The binder covers a largely helical surface near the C-terminus of the RapGH repressor from Brevibacillus laterosporus, where leucines, isoleucines and phenylalanines lie among charged and polar residues.

Target sequence: MNNLLGDTLQKLRKEKKLSLRAVGEITGLSYGYVRDIEIGINRKTDSPMIPTPDTLRKFAQAYDYPYQDLMRIAGHLEDASGHLILDDPNISDENKELFRKILDLPPDQYDLVKNIINNFKNEIK

The starting design, a three-helix minibinder of 63 residues: SVIEEIYEMLKSFSEEDIEEAIRVGNKMYDVLSKRYGAEDYRVQAIYAAIVIFAYELMKRRNQ

Co-folded model of the target and the binder:
């Protein structure tokens, strides 16, 4: 089975005894979209479409499930290259913790990150 | 917020820790940008962190 994310989300929904429509109401997503994600259908749009971090946060909140685990399963954190860099024993524990927080930064704080960068660019001119 | 937590952690870092943070950040940026492209939110977050680290180090050295 090549649909680990969809199978995980379906299992979580069924454990909470929620219908697809109930999840749609909680998340603000259409129930058809929720169903398509669970089934893993690469519809005739862009293949292979992976749900955005925003969408995964909504599922995590709806199912009381760790957001970071859904992100990892969906492949947003699947590339262990960032986390493998932190497995280096020469990196301080302080920096390992710091970069784990950066890698797990919630998407809703993303615009704030861009504003910080733009402010620094203006200062160094 | 998580950004405020990052700033609080940075206050306790030595210059050596900040230099290490820049080296780790550059390595992550290189790896992740090749895999996801520069527009990826994780790549942009790493880039912003490197800029913040470099600025903090310069501030400490120029006081």
């Amino acid at each position: 089975m090549n649909n680990l994310l969809g199978d995980t989300l379906q299992k979580l929904r069924k454990e909470k005894k929620l219908s697809l429509r109930a999840v749609g109401e909680i998340t603000g997503l259409s129930y058809g979209y929720v169903r398509d994600i669970e089934i893993g259908i690469n519809r005739k749009t862009d293949s292979p479409m992976i749900p955005t971090p925003d969408t995964l946060r909504k599922f995590a909140q709806a199912y009381d499930y760790p957001y970071q685990d859904l992100m990892r399963i969906a492949g947003h954190l699947e590339d262990a290259s960032g986390h493998l860099i932190l497995d280096d024993p020469n990196i301080s524990d302080e920096n390992k913790e710091l970069f784990r927080k950066i890698l797990d930064l919630p998407p809703d704080q993303y615009d704030l990150v861009k504003n910080i960068i733009n402010n620094f660019k203006n200062e160094i001119k | 917020s998580v950004i405020e937590e990052i700033y609080e952690m940075l206050k306790s870092f030595s210059e050596e820790d900040i230099e290490e943070a820049i080296r780790v950040g550059n390595k992550m940026y290189d790896v992740l940008s090749k895999r996801y492209g520069a527009e990826d939110y994780r790549v942009q977050a790493i880039y912003a962190a490197i800029v913040i680290f470099a600025y903090e180090l310069m501030k400490r050295r120029n006081q």

Binder helix 1 lies along target L98, K101 and L105, helix 2 crosses target I85, I91, N95 and F99, and helix 3 follows the target from Y110 to E123. Every structure and binding effect here is a computational prediction, not a measurement. Each mutant is built on the running best, initially the starting design, and compared with it.

M28E+Y47F sharply decreases predicted affinity. In the starting design, binder M28 reaches from helix 2 to target I85, L86, F99 and L103, while binder Y47 on helix 3 rests against target I117. The mutant cannot be placed reliably. Burying a carboxylate among hydrophobic residues probably costs more than removing a tyrosine hydroxyl, though the edits are not tested separately.

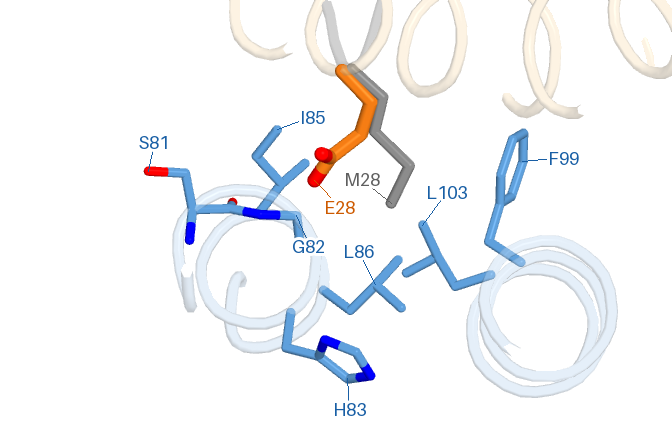
M28E overlaid on the earlier pose near target I85, L86, F99 and L103, with the old side chain gray, the new one orange and target residues blue. Throughout, dashed lines are the polar contacts of just the one model drawn; some don't hold up in repeat predictions, and the text doesn't count them.

With E20Y+Q44N, predicted affinity falls steeply. Binder E20 on helix 2 hydrogen-bonds to target S92 and N95, and binder Q44 on helix 3 meets target Y110. A bulky tyrosine may disrupt that polar network, and the shorter asparagine may not reach its partner, but there is no dependable model of the mutant complex to show this.

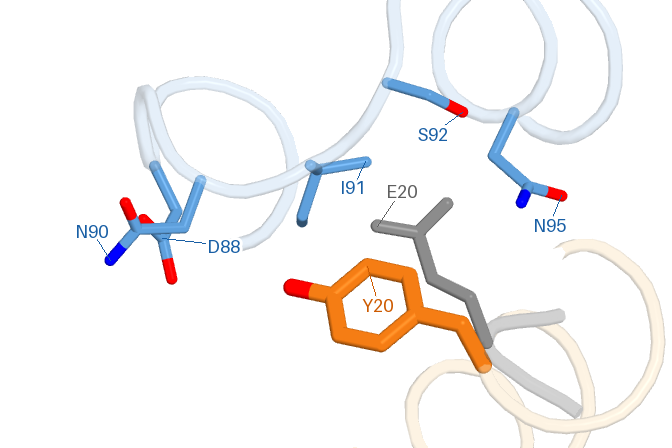
E20Y superimposed on the earlier pose, beside target I91, S92 and N95.

I6W+Y55K increases predicted affinity. On helix 1, binder W6 keeps the isoleucine's contact with target L98 and extends to I102. On helix 3, binder K55 forms a salt bridge with target E123, replacing the tyrosine's hydrogen bond to that residue and its contact with target F120. Wider hydrophobic coverage, the charge pair or both could account for the gain. This mutant becomes the running best.

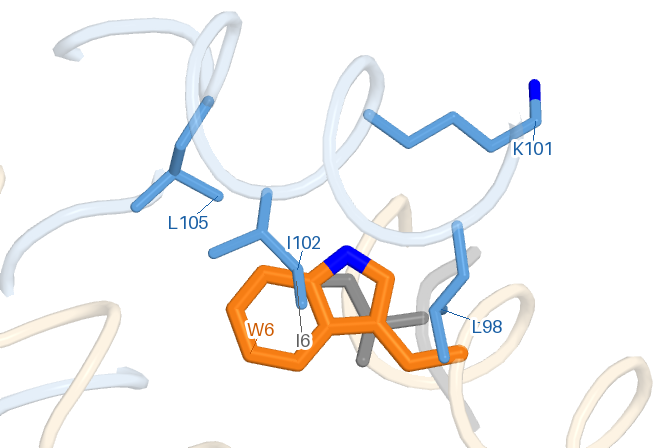
I6W with target L98, K101, I102 and L105.

For V2Y+Q44M, predicted affinity increases. Binder Y2, at the start of helix 1, touches target L105, P106 and Q109 as valine does, but lacks the backbone hydrogen bond to Q109. Binder M44 retains the glutamine's contacts with target Y110 and I117 and adds K114. A flexible, nonpolar methionine plausibly suits these neighbours, including the lysine's hydrocarbon stem. Both edits are carried forward.

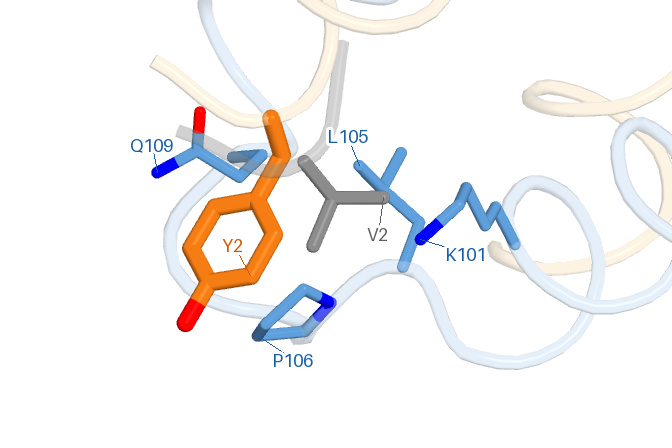
V2Y next to target L105, P106 and Q109.

Y47H+F53L brings a large decrease in predicted affinity and leaves the binding mode uncertain. Both edits lie on helix 3, where binder Y47 meets target I117 and binder F53 lies against target L98 and F99. Histidine is smaller and more polar than tyrosine, and leucine lacks phenylalanine's broad ring, so either could loosen the packing.

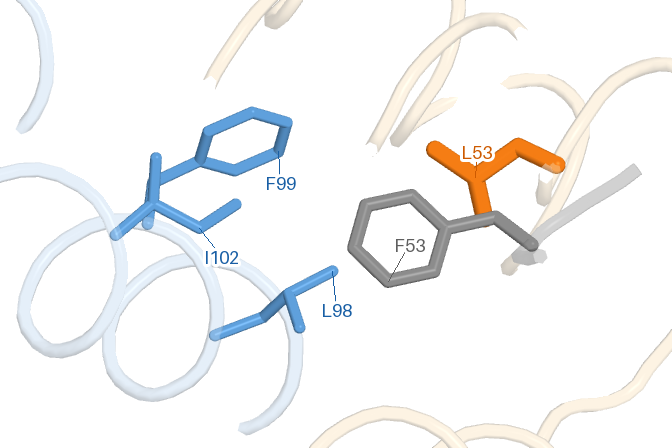
F53L with target L98, F99 and I102.

Y2E+D17A leaves predicted affinity essentially unchanged. Binder E2 keeps only target P106 from the tyrosine's contacts. On helix 2, binder A17 preserves the aspartate's backbone hydrogen bond to target N95, which needs no particular side chain. Both positions appear tolerant, unless opposing effects cancel. Neither edit is kept.

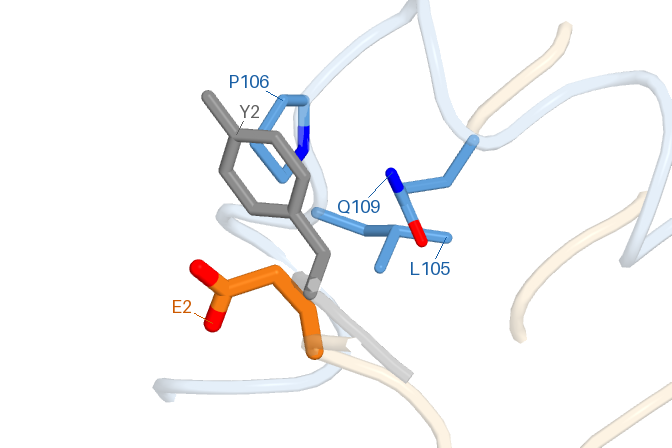
Y2E beside target L105, P106 and Q109.

With Y2V+M44E, predicted affinity decreases. Binder V2 recovers its backbone hydrogen bond to target Q109. Binder E44 still touches target Y110 and I117 and gains a hydrogen bond to Y110, but loses the methionine's contact with target K114. Since position 2 seems permissive, the likelier cost is stripping water from a charge beside nonpolar residues, which the added hydrogen bonds may not repay.

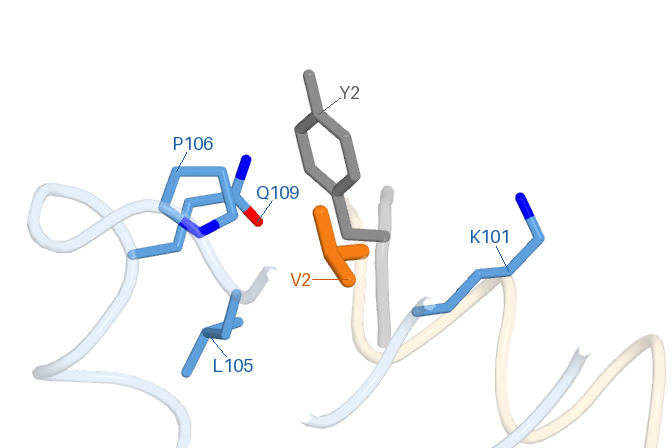
Y2V with target K101, L105, P106 and Q109.

W6Y+Y41L+V51L decreases predicted affinity. Binder Y6 holds target L98 and I102 but misses L105, which tryptophan reaches in the running best. On helix 3, binder L41 adds target L105 to the tyrosine's P107 and Y110, and binder L51 stays against target F120. Elsewhere, binder E5 loses its salt bridge to target K101, and binder F53 parts from target F99. A less snug helix 1 may contribute, but the mixed gains and losses single out no edit.

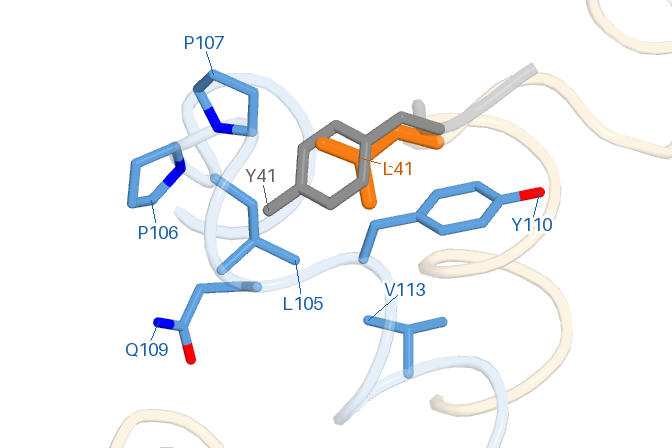
Y41L among target L105, P107, Y110 and V113.

For M28S+Y41V, the decrease in predicted affinity is large, and no trustworthy pose emerges. Serine is probably too small and polar to fill the place of binder M28 among target I85, L86, F99 and L103. Valine likewise offers target P107 and Y110 much less surface than the ring of binder Y41.

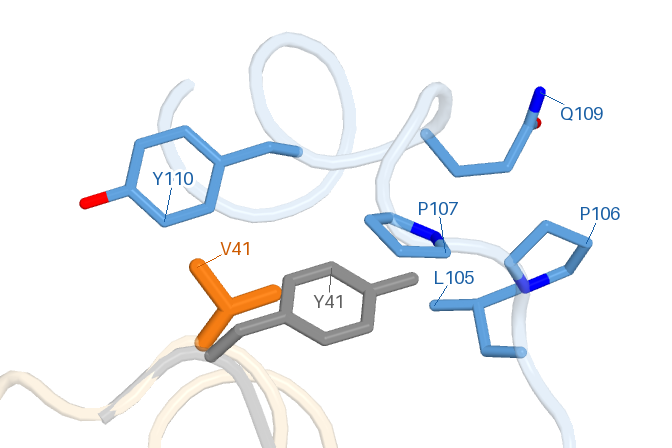
Y41V laid over the earlier pose, near target P107 and Y110.

K27R+V31D+Y41F yields an increase in predicted affinity. On helix 2, binder R27 trades the lysine's contact with target I85 for a salt bridge to target D88. Binder D31 only grazes target I85, whereas valine contacts D79, A80 and I85. Binder F41 keeps target P107 and Y110 and gains L105, P106, Q109 and V113, suggesting that the ring settles more closely into this largely nonpolar site without its hydroxyl. The ring and the salt bridge are both plausible contributors, and all three edits enter the running best.

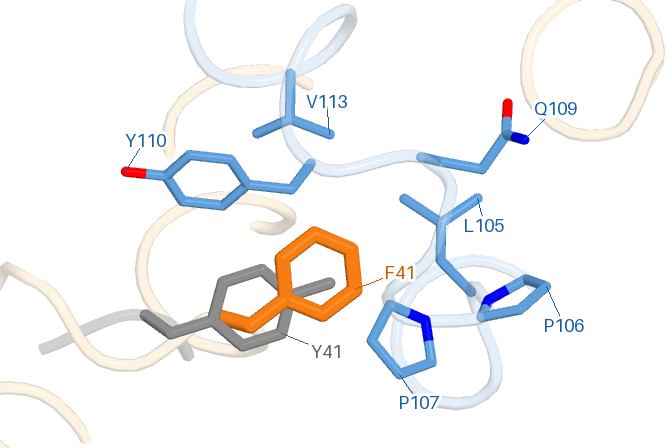
Y41F with target L105, P106, P107, Q109, Y110 and V113.

F41K+A45F greatly decreases predicted affinity. The mutant's placement is unresolved, but lysine puts a charge where binder F41 fits against the target's L105–P107 loop. Binder A45, a helical turn away, lightly brushes target I102, L105 and V113, and the gap there may be too narrow for phenylalanine.

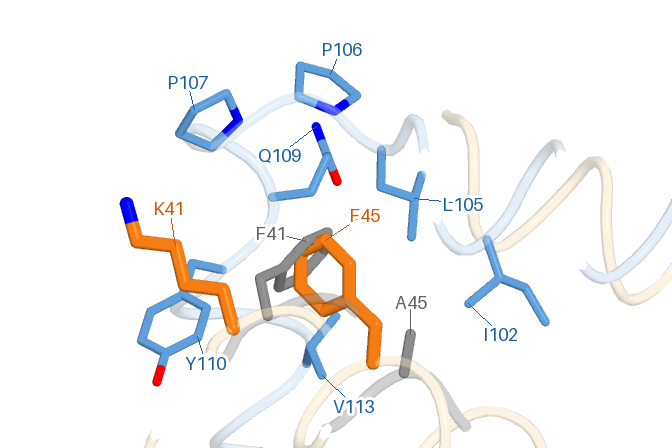
F41K+A45F near target I102, L105, P107, Y110 and V113.

With M9K+M28R, predicted affinity drops sharply, and the complex cannot be modelled with confidence. Binder M9 on helix 1 lies against target E97, L98 and K101, so a lysine there could pair with E97 but would also face a leucine and a like charge. Arginine at binder position 28 is long enough to replace methionine, yet its charge presumably suits the hydrophobic cluster no better than glutamate's does.

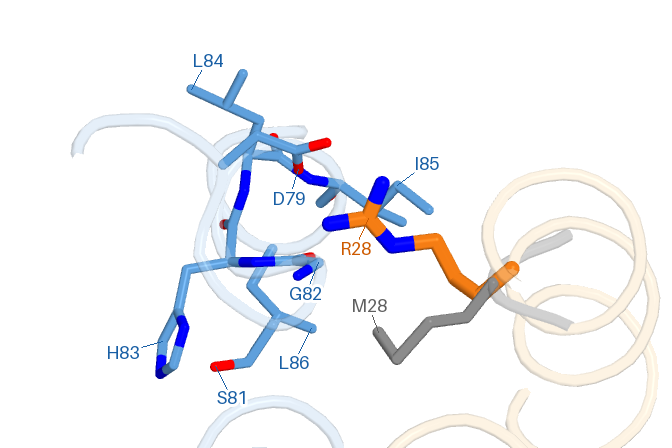
M28R overlaid on the earlier pose, beside target G82, H83, I85 and L86.

M9Q+A21H causes a large decrease in predicted affinity. Binder Q9 only skims target E94 and L98, giving up the methionine's packing. On helix 2, where alanine makes little contact, binder H21 hydrogen-bonds to target N95 and presses against L98 and F99. Meanwhile binder E5, M28 and F53 lose their respective contacts with target K101, L86 and F99. Histidine may be wedging the surfaces apart while glutamine weakens the hold of helix 1.

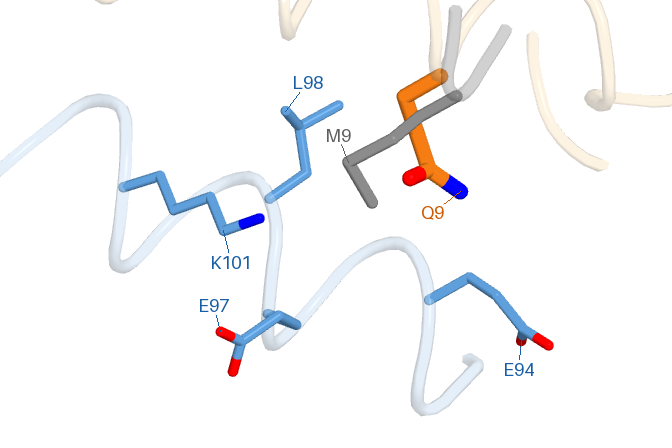
M9Q with target E94, E97, L98 and K101.

G25E+F41R strongly decreases predicted affinity, and the binder shifts on the target. Binder R41 retains only target Y110 from the phenylalanine's site. On helix 2, binder E25 puts an acidic side chain against target F99, which glycine hardly reaches. Binder D17 loses its hydrogen bond to target N95, and binder E20 loses target I91 and the S92 backbone. Either new charge, or the added bulk at position 25, could drive the displacement.

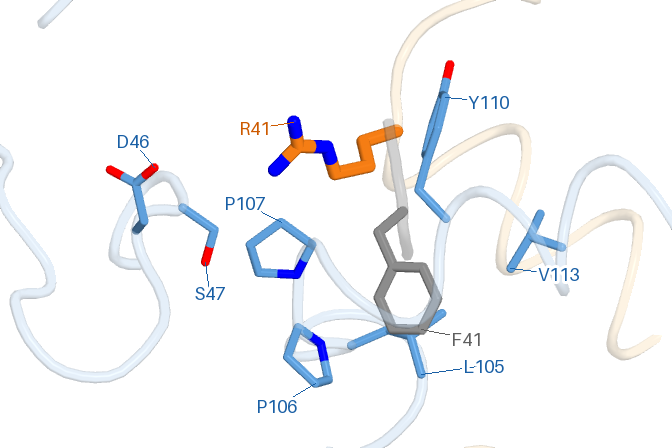
F41R with target L105, P106, P107, Y110 and V113.

For V24D+Y47R, predicted affinity falls far below that of the running best. Binder V24 on helix 2 sits against target I91 and F99, and binder Y47 against target I117. Both edits aim charges at nonpolar partners, a likely penalty, although the mutant gives no reliable pose to inspect.

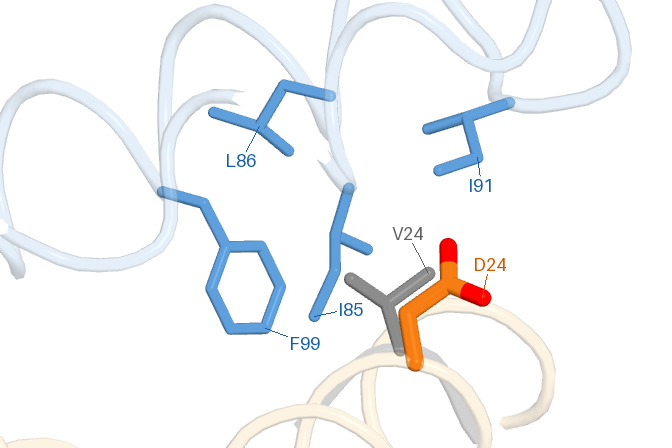
V24D superimposed on the earlier pose, among target I85, L86, I91 and F99.

D31E+L32R+A49L decreases predicted affinity by a wide margin, with no well-defined binding mode. Binder D31 scarcely meets target I85, so glutamate seems the mildest change. Binder L32 on helix 2 lies against target G82, and binder A49 on helix 3 against target I102. Arginine and leucine may each be too large for these close approaches.

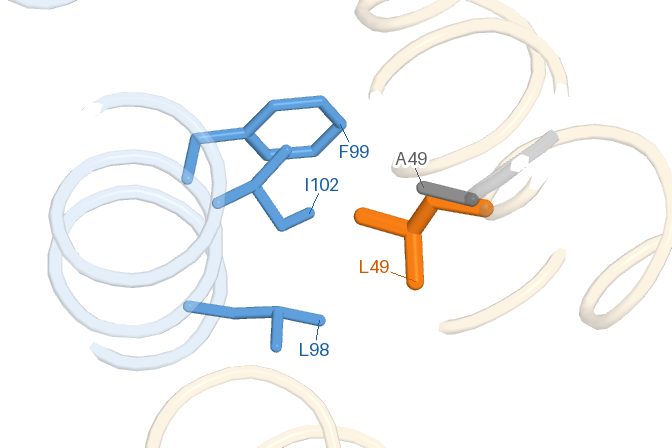
A49L laid over the earlier pose, near target L98, F99 and I102.

The best design overall is the K27R+V31D+Y41F mutant, which differs from the start by V2Y+I6W+K27R+V31D+Y41F+Q44M+Y55K. Its predicted affinity is far higher than the starting design's, and its interface is modelled with confidence.

Final sequence: SYIEEWYEMLKSFSEEDIEEAIRVGNRMYDDLSKRYGAEDFRVMAIYAAIVIFAKELMKRRNQ

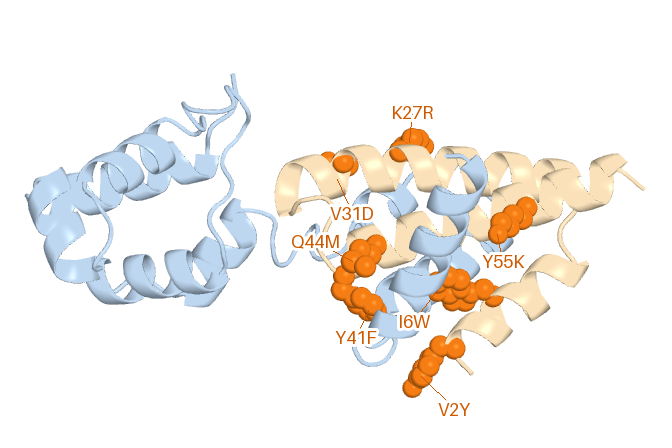
The whole final complex, with the target pale blue, the binder pale orange and side chains that differ from the start as orange spheres.

The predictions favor a closely fitted hydrophobic face with polar partners at its rim, though every mutant combines edits, so preferences at single positions are inferred. In the core, they favor a large aromatic at binder position 6 for target L98, I102 and L105, and phenylalanine at binder position 41 for the target's proline loop and Y110. Flexible nonpolar side chains appear to suit binder positions 9, 28 and 44, all methionine here, supported by binder V24, Y47 and F53. At the rim, binder E5, R27 and K55 pair with target K101, D88 and E123, and binder E20 hydrogen-bonds to target S92 and N95. Binder positions 2 and 17 seem freer to vary.

The predictions disfavor charged or strongly polar replacements at binder positions 9, 24, 28 and 41, and added bulk at binder A21, G25, A45 and A49, where small residues probably let the helices lie close to the target.